# Redesigning a nanobody against SpoVG

A phenylalanine sits on a strand of the septation protein SpoVG from Ruminococcus gnavus, just ahead of a loop carrying two prolines and two lysines. This stretch of our target offers a nanobody an aromatic ring, backbone carbonyls and positive charge within a few residues.

Target: MNQEIRKEIIKDLELPEIVVQSMSLFPVQPKKTVSIVGIATVEVCGLTIKGVTVKQGQDGLFCNLPQYYSEKDGYRDVVRPTSKRIREAISEAVLQEYKVQKNRRWKT

Starting nanobody: EVKLVESGGGLVQPGGSLRLSCAASGSIVFFVYMGWYRQTPGKQRDLVADIDFEGSTGYGDSVKGRFTISRDNTKNTVYLQMNSLKPEDTAVYYCYGFDIEGVAYWGQGTQVTVSS

Co-folded model of the target and the binder:
């Protein structure tokens, strides 16, 4: 297989398939400047990313990828996308799923 | 299986203080979000306070300034310091938490009674 052909195939797949495997909506919360309103598990490139949070800020919803906490080191990134396009694709998928599930809950 | 266990409830006079604790039993679970709600007979659930793993806190209007939530992330324990208690604070207080997978855990509740 020619290496240039392999590189072109990889380039055509630059956005991997992103599947929101699960979404949990948090209870209605006391007022805060920023609230975690949901948490999701996302599948990307055959890997499962747990702990993807949906947050409500002053300017709307946004999505954070997981960090872990240790008393020694504080917060540390667990997952870091290699490009802005991938980060935005994950965020869009998660936020869309949150909006869908939030709307279903309120209509019933 | 993992359950949340509340402690520290009881009977107290108006103006008194109580400190509630909530800890996981069984396996160690890291909670990304924990909180307290309370249930009074005949009323809807009242979301009292919450705290995330970054230490950001929120309080219901009826308890703000009187109650303080805190957590020890290394022990997955959440505390609720309740000061200046009023008869209106009488309720069953429930702890809850969500783990990194979004699984919810609920406590069985602890009774707080504020009566002279």
């Amino acid at each position: 297989m020619n290496q240039e052909i392999r590189k072109e195939i990889i380039k055509d797949l630059e956005l991997p398939e992103i599947v929101v495997q699960s979404m949990s909506l948090f209870p209605v919360q006391p007022k805060k400047t920023v609230s975690i309103v949901g948490i999701a598990t996302v599948e990307v490139c055959g890997l499962t990313i747990k702990g993807v949070t949906v947050k409500q800020g002053q300017d709307g919803l946004f999505c954070n990828l997981p960090q872990y906490y240790s008393e020694k080191d504080g917060y540390r990134d667990v997952v870091r996308p290699t490009s802005k396009r991938i980060r935005e694709a994950i965020s869009e998928a998660v936020l869309q799923e949150y909006k869908v599930q939030k709307n279903r809950r309120w209509k019933t | 299986e993992v359950k949340l266990v509340e402690s520290g409830g009881g009977l107290v006079q108006p103006g008194g203080s109580l400190r509630l604790s909530c800890a996981a039993s069984g396996s160690i679970v890291f909670f990304v979000y924990m909180g307290w709600y309370r249930q009074t007979p005949g009323k809807q659930r009242d979301l009292v306070a919450d705290i995330d793993f970054e230490g950001s806190t929120g309080y219901g209007d009826s308890v703000k300034g009187r109650f303080t939530i805190s957590r020890d992330n290394t022990k997955n324990t959440v505390y609720l310091q309740m000061n200046s208690l009023k008869p209106e604070d009488t309720a069953v207080y429930y702890c809850y938490g969500f783990d990194i997978e979004g699984v919810a855990y609920w406590g069985q509740g602890t009774q707080v009674t504020v009566s002279s």

All structures and binding outcomes here are computed from models of the complex, not measured. Each variant is compared with the reference, the best design so far. Replacements always belong to the binder, whose numbering runs sequentially along the chain. The starting design has no reliable placement on the target.

## E101W/G102W

Putting two tryptophans into CDR3 with E101W/G102W is predicted to be deleterious. Neither this variant nor the start docks convincingly, so contacts cannot explain the decline.

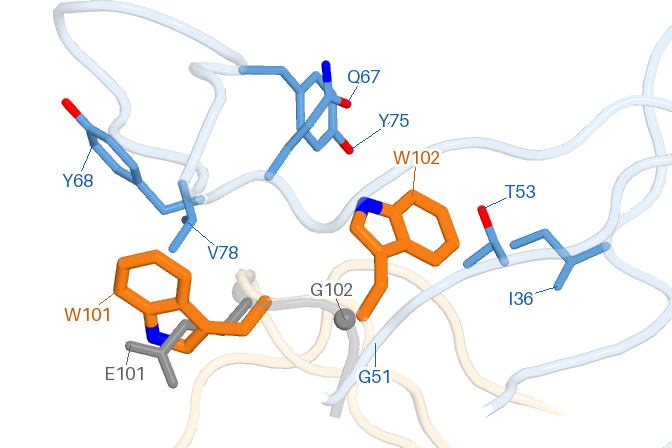
E101W/G102W near target Ile36 and Tyr75, with the old binder laid onto the new pose (old side chains gray, new ones orange, target residues blue). Only one of the repeated predictions is pictured each time, with dashes for its possible hydrogen bonds; the description keeps to bonds found in a majority of the models.

## F53H/E101T

F53H/E101T scores below the reference. It makes a CDR2 ring more polar and removes a CDR3 charge, but the binding mode remains undefined. The starting design stays.

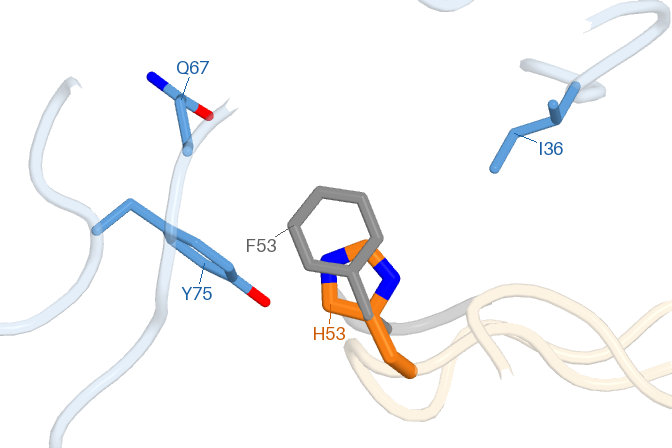
F53H with target Ile36, Gln67 and Tyr75.

## G55R/D99S

G55R/D99S is predicted to be beneficial and becomes the reference. The binder now has a defined pose, in which Arg55 in CDR2 grazes target Tyr75 and Ser99 in CDR3 brushes target Phe26. Such light contacts hardly explain the gain, and neither replacement can be credited alone.

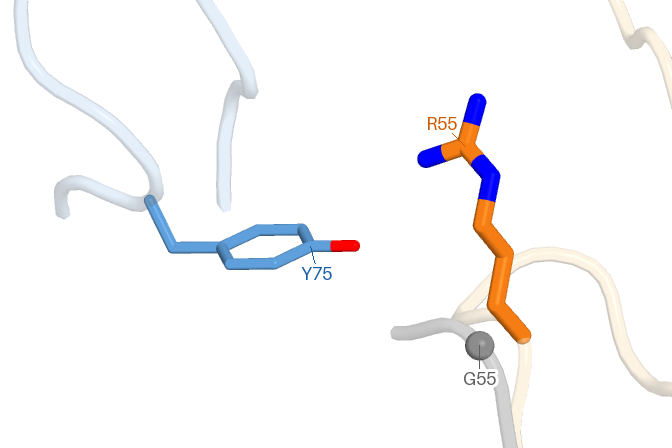
G55R beside target Tyr75.

## Y33H/T57R/I100L

With Y33H/T57R/I100L, the nanobody is predicted to bind much more weakly. In the reference, Tyr33 in CDR1 rests against target Phe26 and hydrogen-bonds to target Gln29. Binder Thr57 skims target Lys32, while binder Ile100 contacts target Ile39 and Ser24. The variant has no dependable pose, perhaps partly because histidine lacks tyrosine's reach.

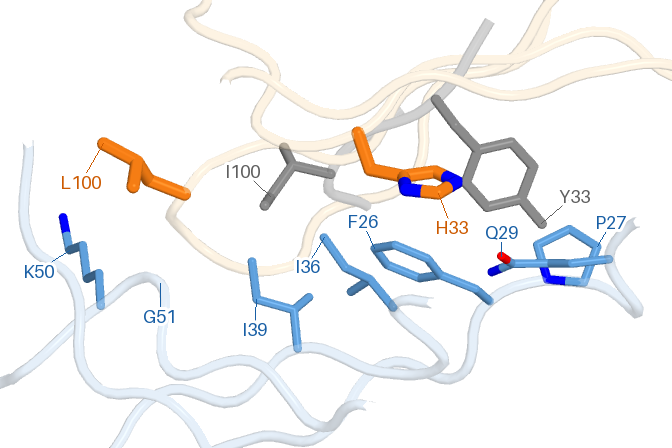
Y33H/I100L with target Phe26, Gln29 and Ile39.

## Y33I/F53Y/G102L

Y33I/F53Y/G102L scores far below the reference, and its placement is uncertain. It removes the binder's Tyr33 ring, adds a hydroxyl where binder Phe53 meets target Ile36, and enlarges a glycine lying near target Ser24 and Phe26. Any of these could disturb the fit.

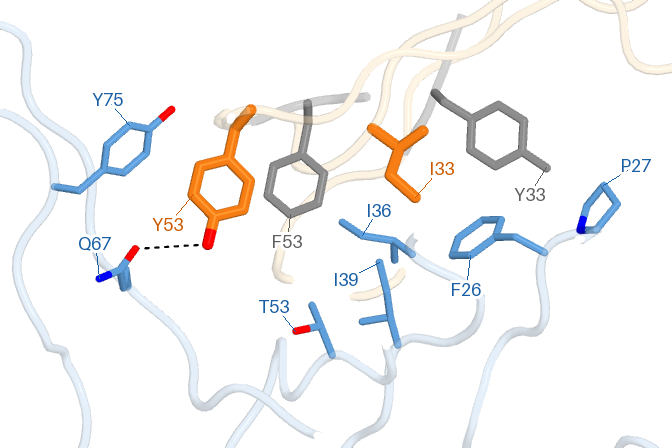
Y33I/F53Y with target Phe26, Ile36 and Ile39.

## D50N/Y59H/Y96W

D50N/Y59H/Y96W is predicted to bind much more tightly, and all three replacements are carried forward. In CDR2, Asp50 only brushes target Gln29 and Lys32, whereas Asn50 lies against that lysine and hydrogen-bonds to the backbone of target Pro30. An amide can donate a hydrogen bond to a carbonyl, which a carboxylate cannot.

That is a plausible source of the gain, though it is not isolated here. Binder His59 grazes target Lys31 as the tyrosine does, and Trp96 in CDR3 adds a faint contact with target Gln29.

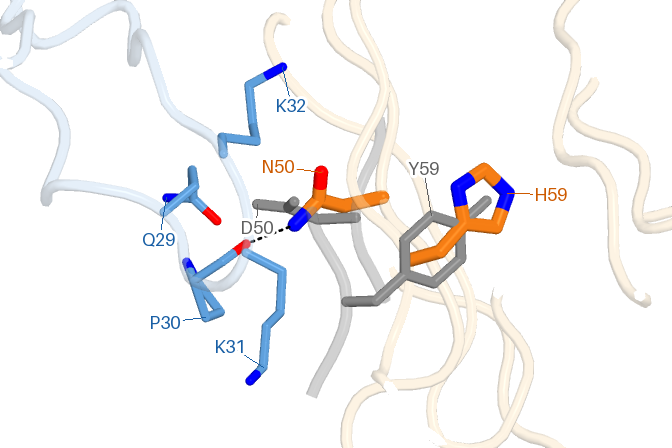
D50N/Y59H at target Gln29, Pro30, Lys31 and Lys32.

## R55H/T57R/G58L

The CDR2 combination R55H/T57R/G58L is predicted to be deleterious. Binder His55 keeps the arginine's contact with target Tyr69, Arg57 stays peripheral, and Leu58 presses against target Lys31 and Lys32. However, binder Leu47 loses its packing on that loop and Asn50 loses its hydrogen bond, suggesting that the added bulk displaces better interactions.

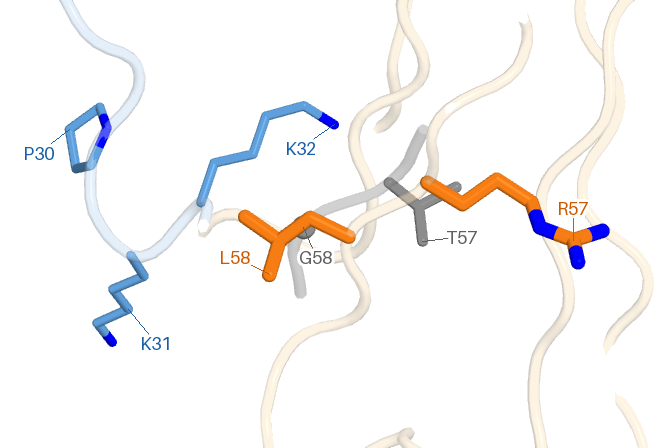
T57R/G58L with target Pro30, Lys31 and Lys32.

## G58D/F98L

G58D/F98L scores below the reference. In CDR3, Leu98 retains the phenylalanine's contact with target Phe26 but not Pro27. An acid might seem suited to target Lys31 and Lys32, and binder Asp58 does lie against both. Yet binder Asn50 loses its loop contacts, and binder Asp52 loses a salt bridge to target Lys32.

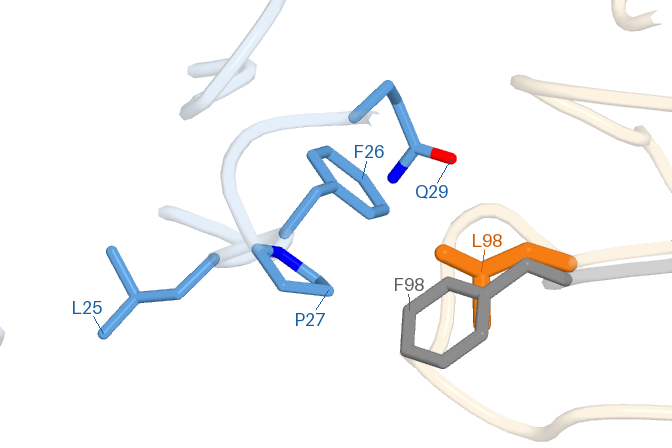
F98L with target Phe26 and Pro27.

## V32I/S99W

V32I/S99W is predicted to bind more weakly. Ile32 in CDR1 keeps valine's contacts with target Phe26 and Ile39 and adds Ile36, while binder Trp99, like serine, only skims target Phe26. Binder Tyr33 gains contacts too, so the interface offers no clear reason for the loss.

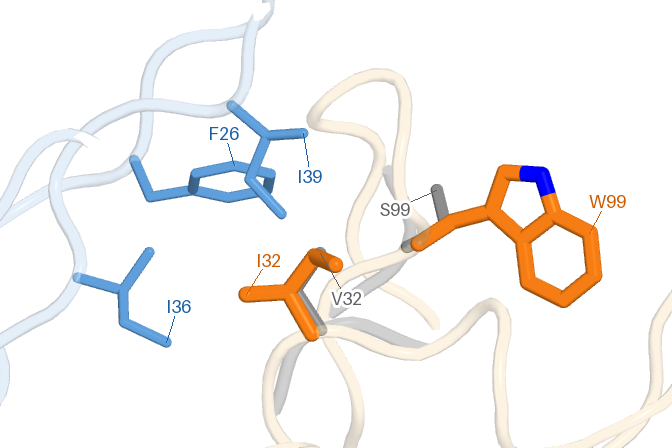
V32I/S99W with target Phe26, Ile36 and Ile39.

## E54P/G58S

The prediction for E54P/G58S is strongly deleterious, and no reliable pose remains. Glu54 in the reference's CDR2 forms a salt bridge with target Lys55 and a backbone hydrogen bond to target Tyr75. Proline removes the charge and constrains the backbone, while serine may crowd the spot where binder Gly58 approaches the target's lysine loop.

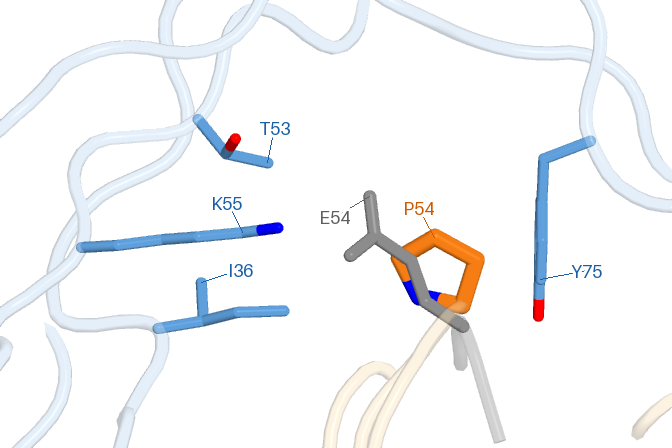
E54P, laid onto the earlier design's pose, with target Lys55 and Tyr75.

## Y33W/N50Q/W96N

Y33W/N50Q/W96N scores far below the reference and cannot be placed with confidence. In the reference, Tyr33 and Asn50 hydrogen-bond to the backbones of target Ile36 and Pro30, respectively. Such bonds need precise geometry, which larger side chains may spoil. The ring of binder Trp96, near target Gln29, also disappears.

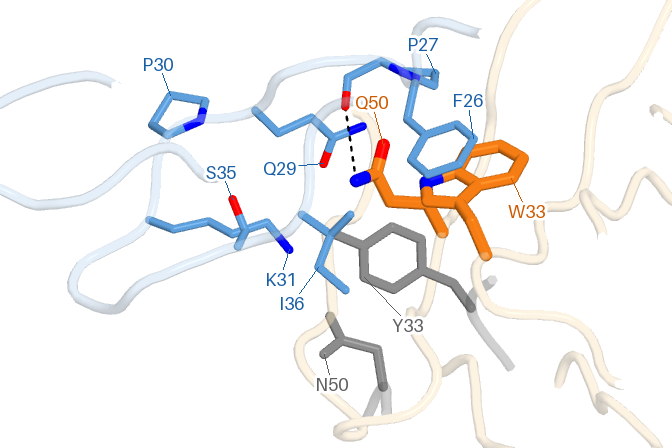
Y33W/N50Q with target Gln29, Pro30 and Ile36.

## F53T/W96F

Much weaker binding is predicted for F53T/W96F, whose pose is unresolved. Binder Phe53 covers target Ile36 and Ile39, a hydrophobic patch that threonine is probably too small and polar to fill. Binder Trp96 has little target contact, though shrinking it may contribute.

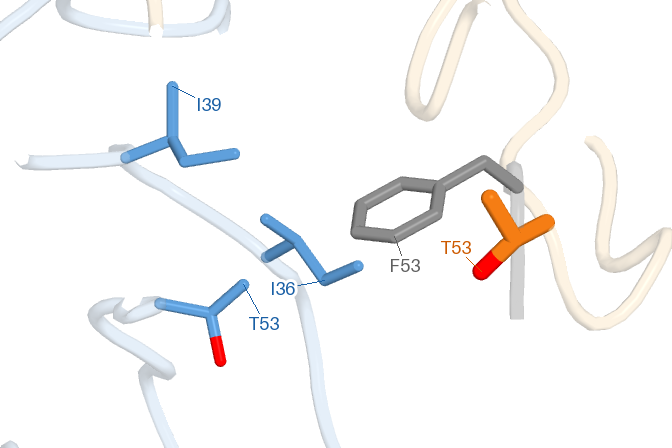
F53T with target Ile36, Ile39 and Thr53.

## N50D/R55V

N50D/R55V is predicted to be strongly deleterious. Restoring aspartate removes the hydrogen bond to target Pro30, and binder Val55 trades arginine's packing against target Tyr69 for a glancing contact with Tyr75. The pose shifts, and although some contacts form, binder Val32 leaves target Phe26 and binder Tyr33 loses its bond to target Ile36.

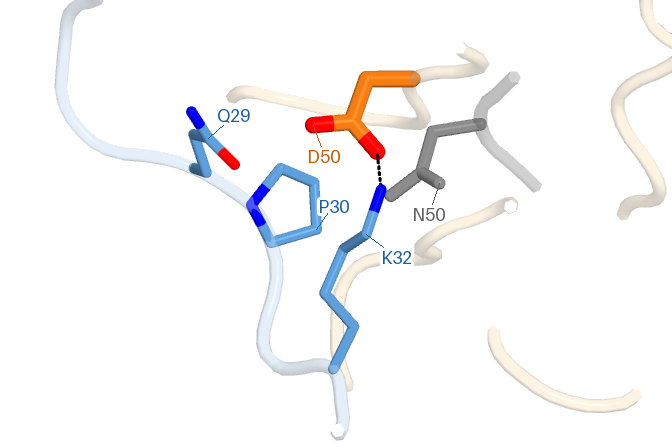
N50D with target Gln29, Pro30 and Lys32.

## H59Y/F98L

H59Y/F98L scores above the reference and takes its place. The restored binder Tyr59 still only brushes target Lys31, and binder Leu98 keeps target Phe26 while giving up Pro27, so the contacts do not explain the gain. Because F98L is tolerated here, G58D is the likelier liability in G58D/F98L.

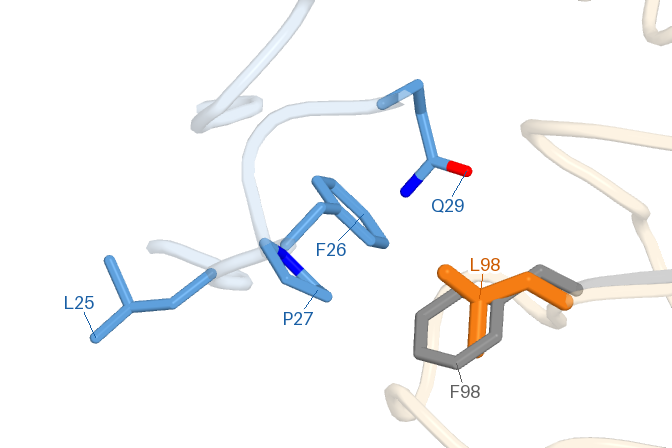
F98L beside target Leu25, Phe26 and Pro27.

## F53L/S56I

F53L/S56I is predicted to bind far more weakly. Binder Leu53 reaches target Ile36 but no longer Ile39. Binder Ile56 preserves a backbone hydrogen bond to target Lys32 but lacks the hydroxyl through which serine makes a second. Both CDR2 losses may matter.

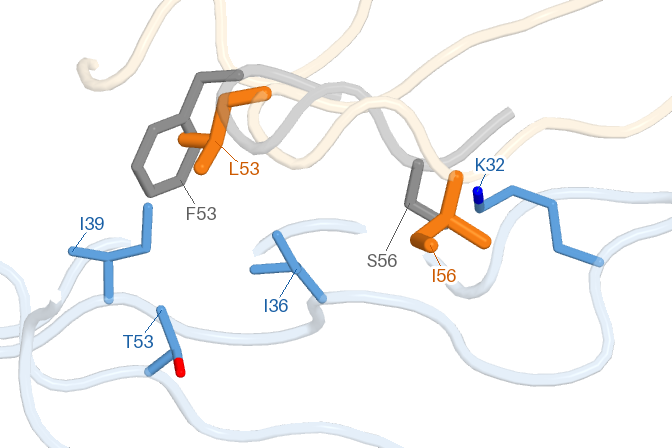
F53L/S56I with target Lys32, Ile36 and Ile39.

## F30M/N50D/S99D

F30M/N50D/S99D scores far below the reference. Binder position 30 makes no lasting contact either way, and position 99 stays marginal. Binder Asp50 gains a salt bridge to target Lys32, but target Pro30 loses both its hydrogen bond and its contact with binder Leu47. Charge pairing appears to be a poor substitute.

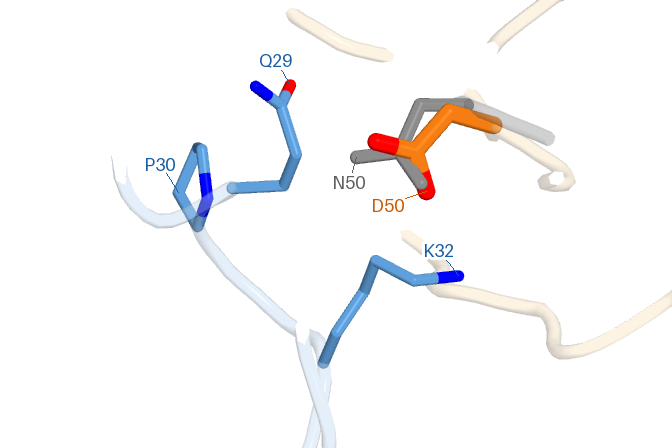
N50D beside target Gln29, Pro30 and Lys32.

## N50E/E54H

The pair N50E/E54H is predicted to be highly deleterious. Binder Glu50 lies against target Gln29 and Lys32 without bonding to Pro30, and binder Leu47 again leaves that proline. Binder His54 gains packing on target Tyr75, but its link to target Lys55 changes from a salt bridge to a hydrogen bond. The extra packing seems not to repay these losses.

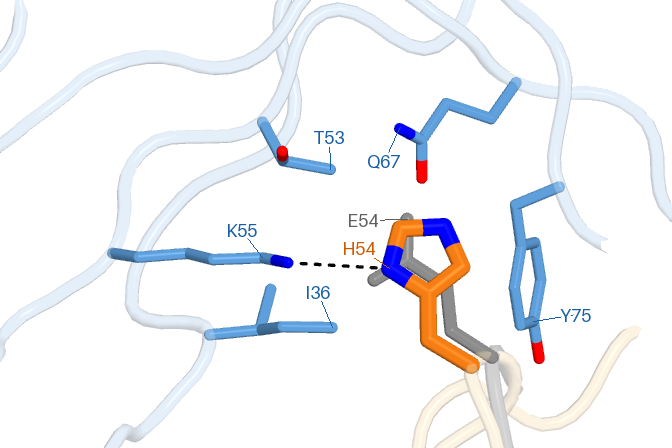
E54H with target Lys55 and Tyr75.

## V32M/I100L

V32M/I100L is predicted to bind much more weakly. Binder Met32 adds target Ile36 to valine's contacts, and binder Leu100 keeps the backbone hydrogen bond to target Ser24. Contacts do not account for the drop, although both variants that enlarge binder Val32 score lower, hinting at limited room.

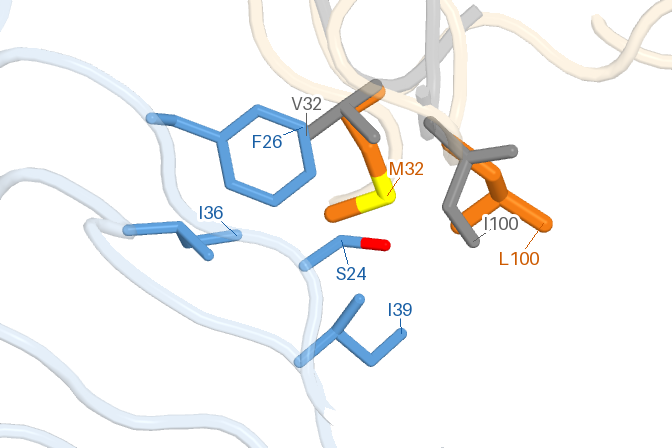
V32M/I100L with target Ser24, Phe26, Ile36 and Ile39.

## D50N/G55R/Y96W/F98L/D99S

The best design carries D50N/G55R/Y96W/F98L/D99S, with position 59 back to tyrosine. It scores far above the start and has a confidently modelled interface.

Final nanobody: EVKLVESGGGLVQPGGSLRLSCAASGSIVFFVYMGWYRQTPGKQRDLVANIDFERSTGYGDSVKGRFTISRDNTKNTVYLQMNSLKPEDTAVYYCWGLSIEGVAYWGQGTQVTVSS

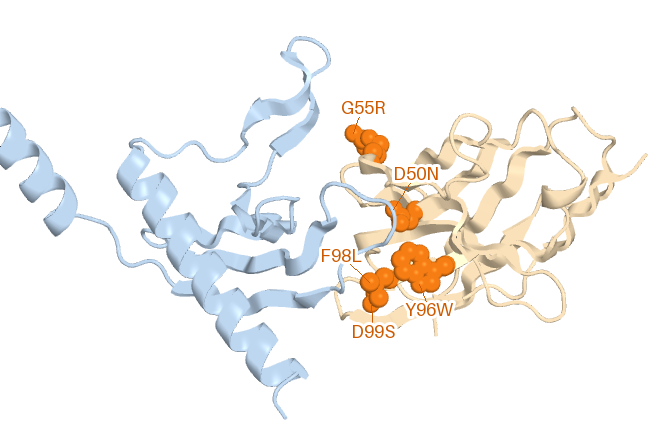
The final complex, with the target pale blue, the binder pale orange and side chains that differ from the start as orange spheres.

## What SpoVG wants from a binder

At the target's lysine loop, the predictions favor compact polar side chains. Binder Asn50 bonds to the backbone of target Pro30, while binder Asp52 and Ser56 hold target Lys32 with a charge and a hydroxyl. From the framework, Leu47 rests on the loop and Asp61 pairs with target Lys31.

On the strands, they favor closely fitted hydrophobic groups: binder Val32 and Leu98 against target Phe26, and binder Phe53 across target Ile36 and Ile39. Around these, binder Tyr33 hydrogen-bonds to target Ser35 and Ile36, acidic binder Glu54 pairs with target Lys55, and the backbone of binder Ile100 bonds to target Ser24.

Since the replacements come in groups, lessons about single positions remain inferences. The predictions argue against acids or glutamine at binder position 50, enlarging Val32 or Gly58, and replacing Tyr33, Phe53 or Glu54. They favor preserving the hydrogen bond to the target's loop backbone over adding bulk or charge nearby.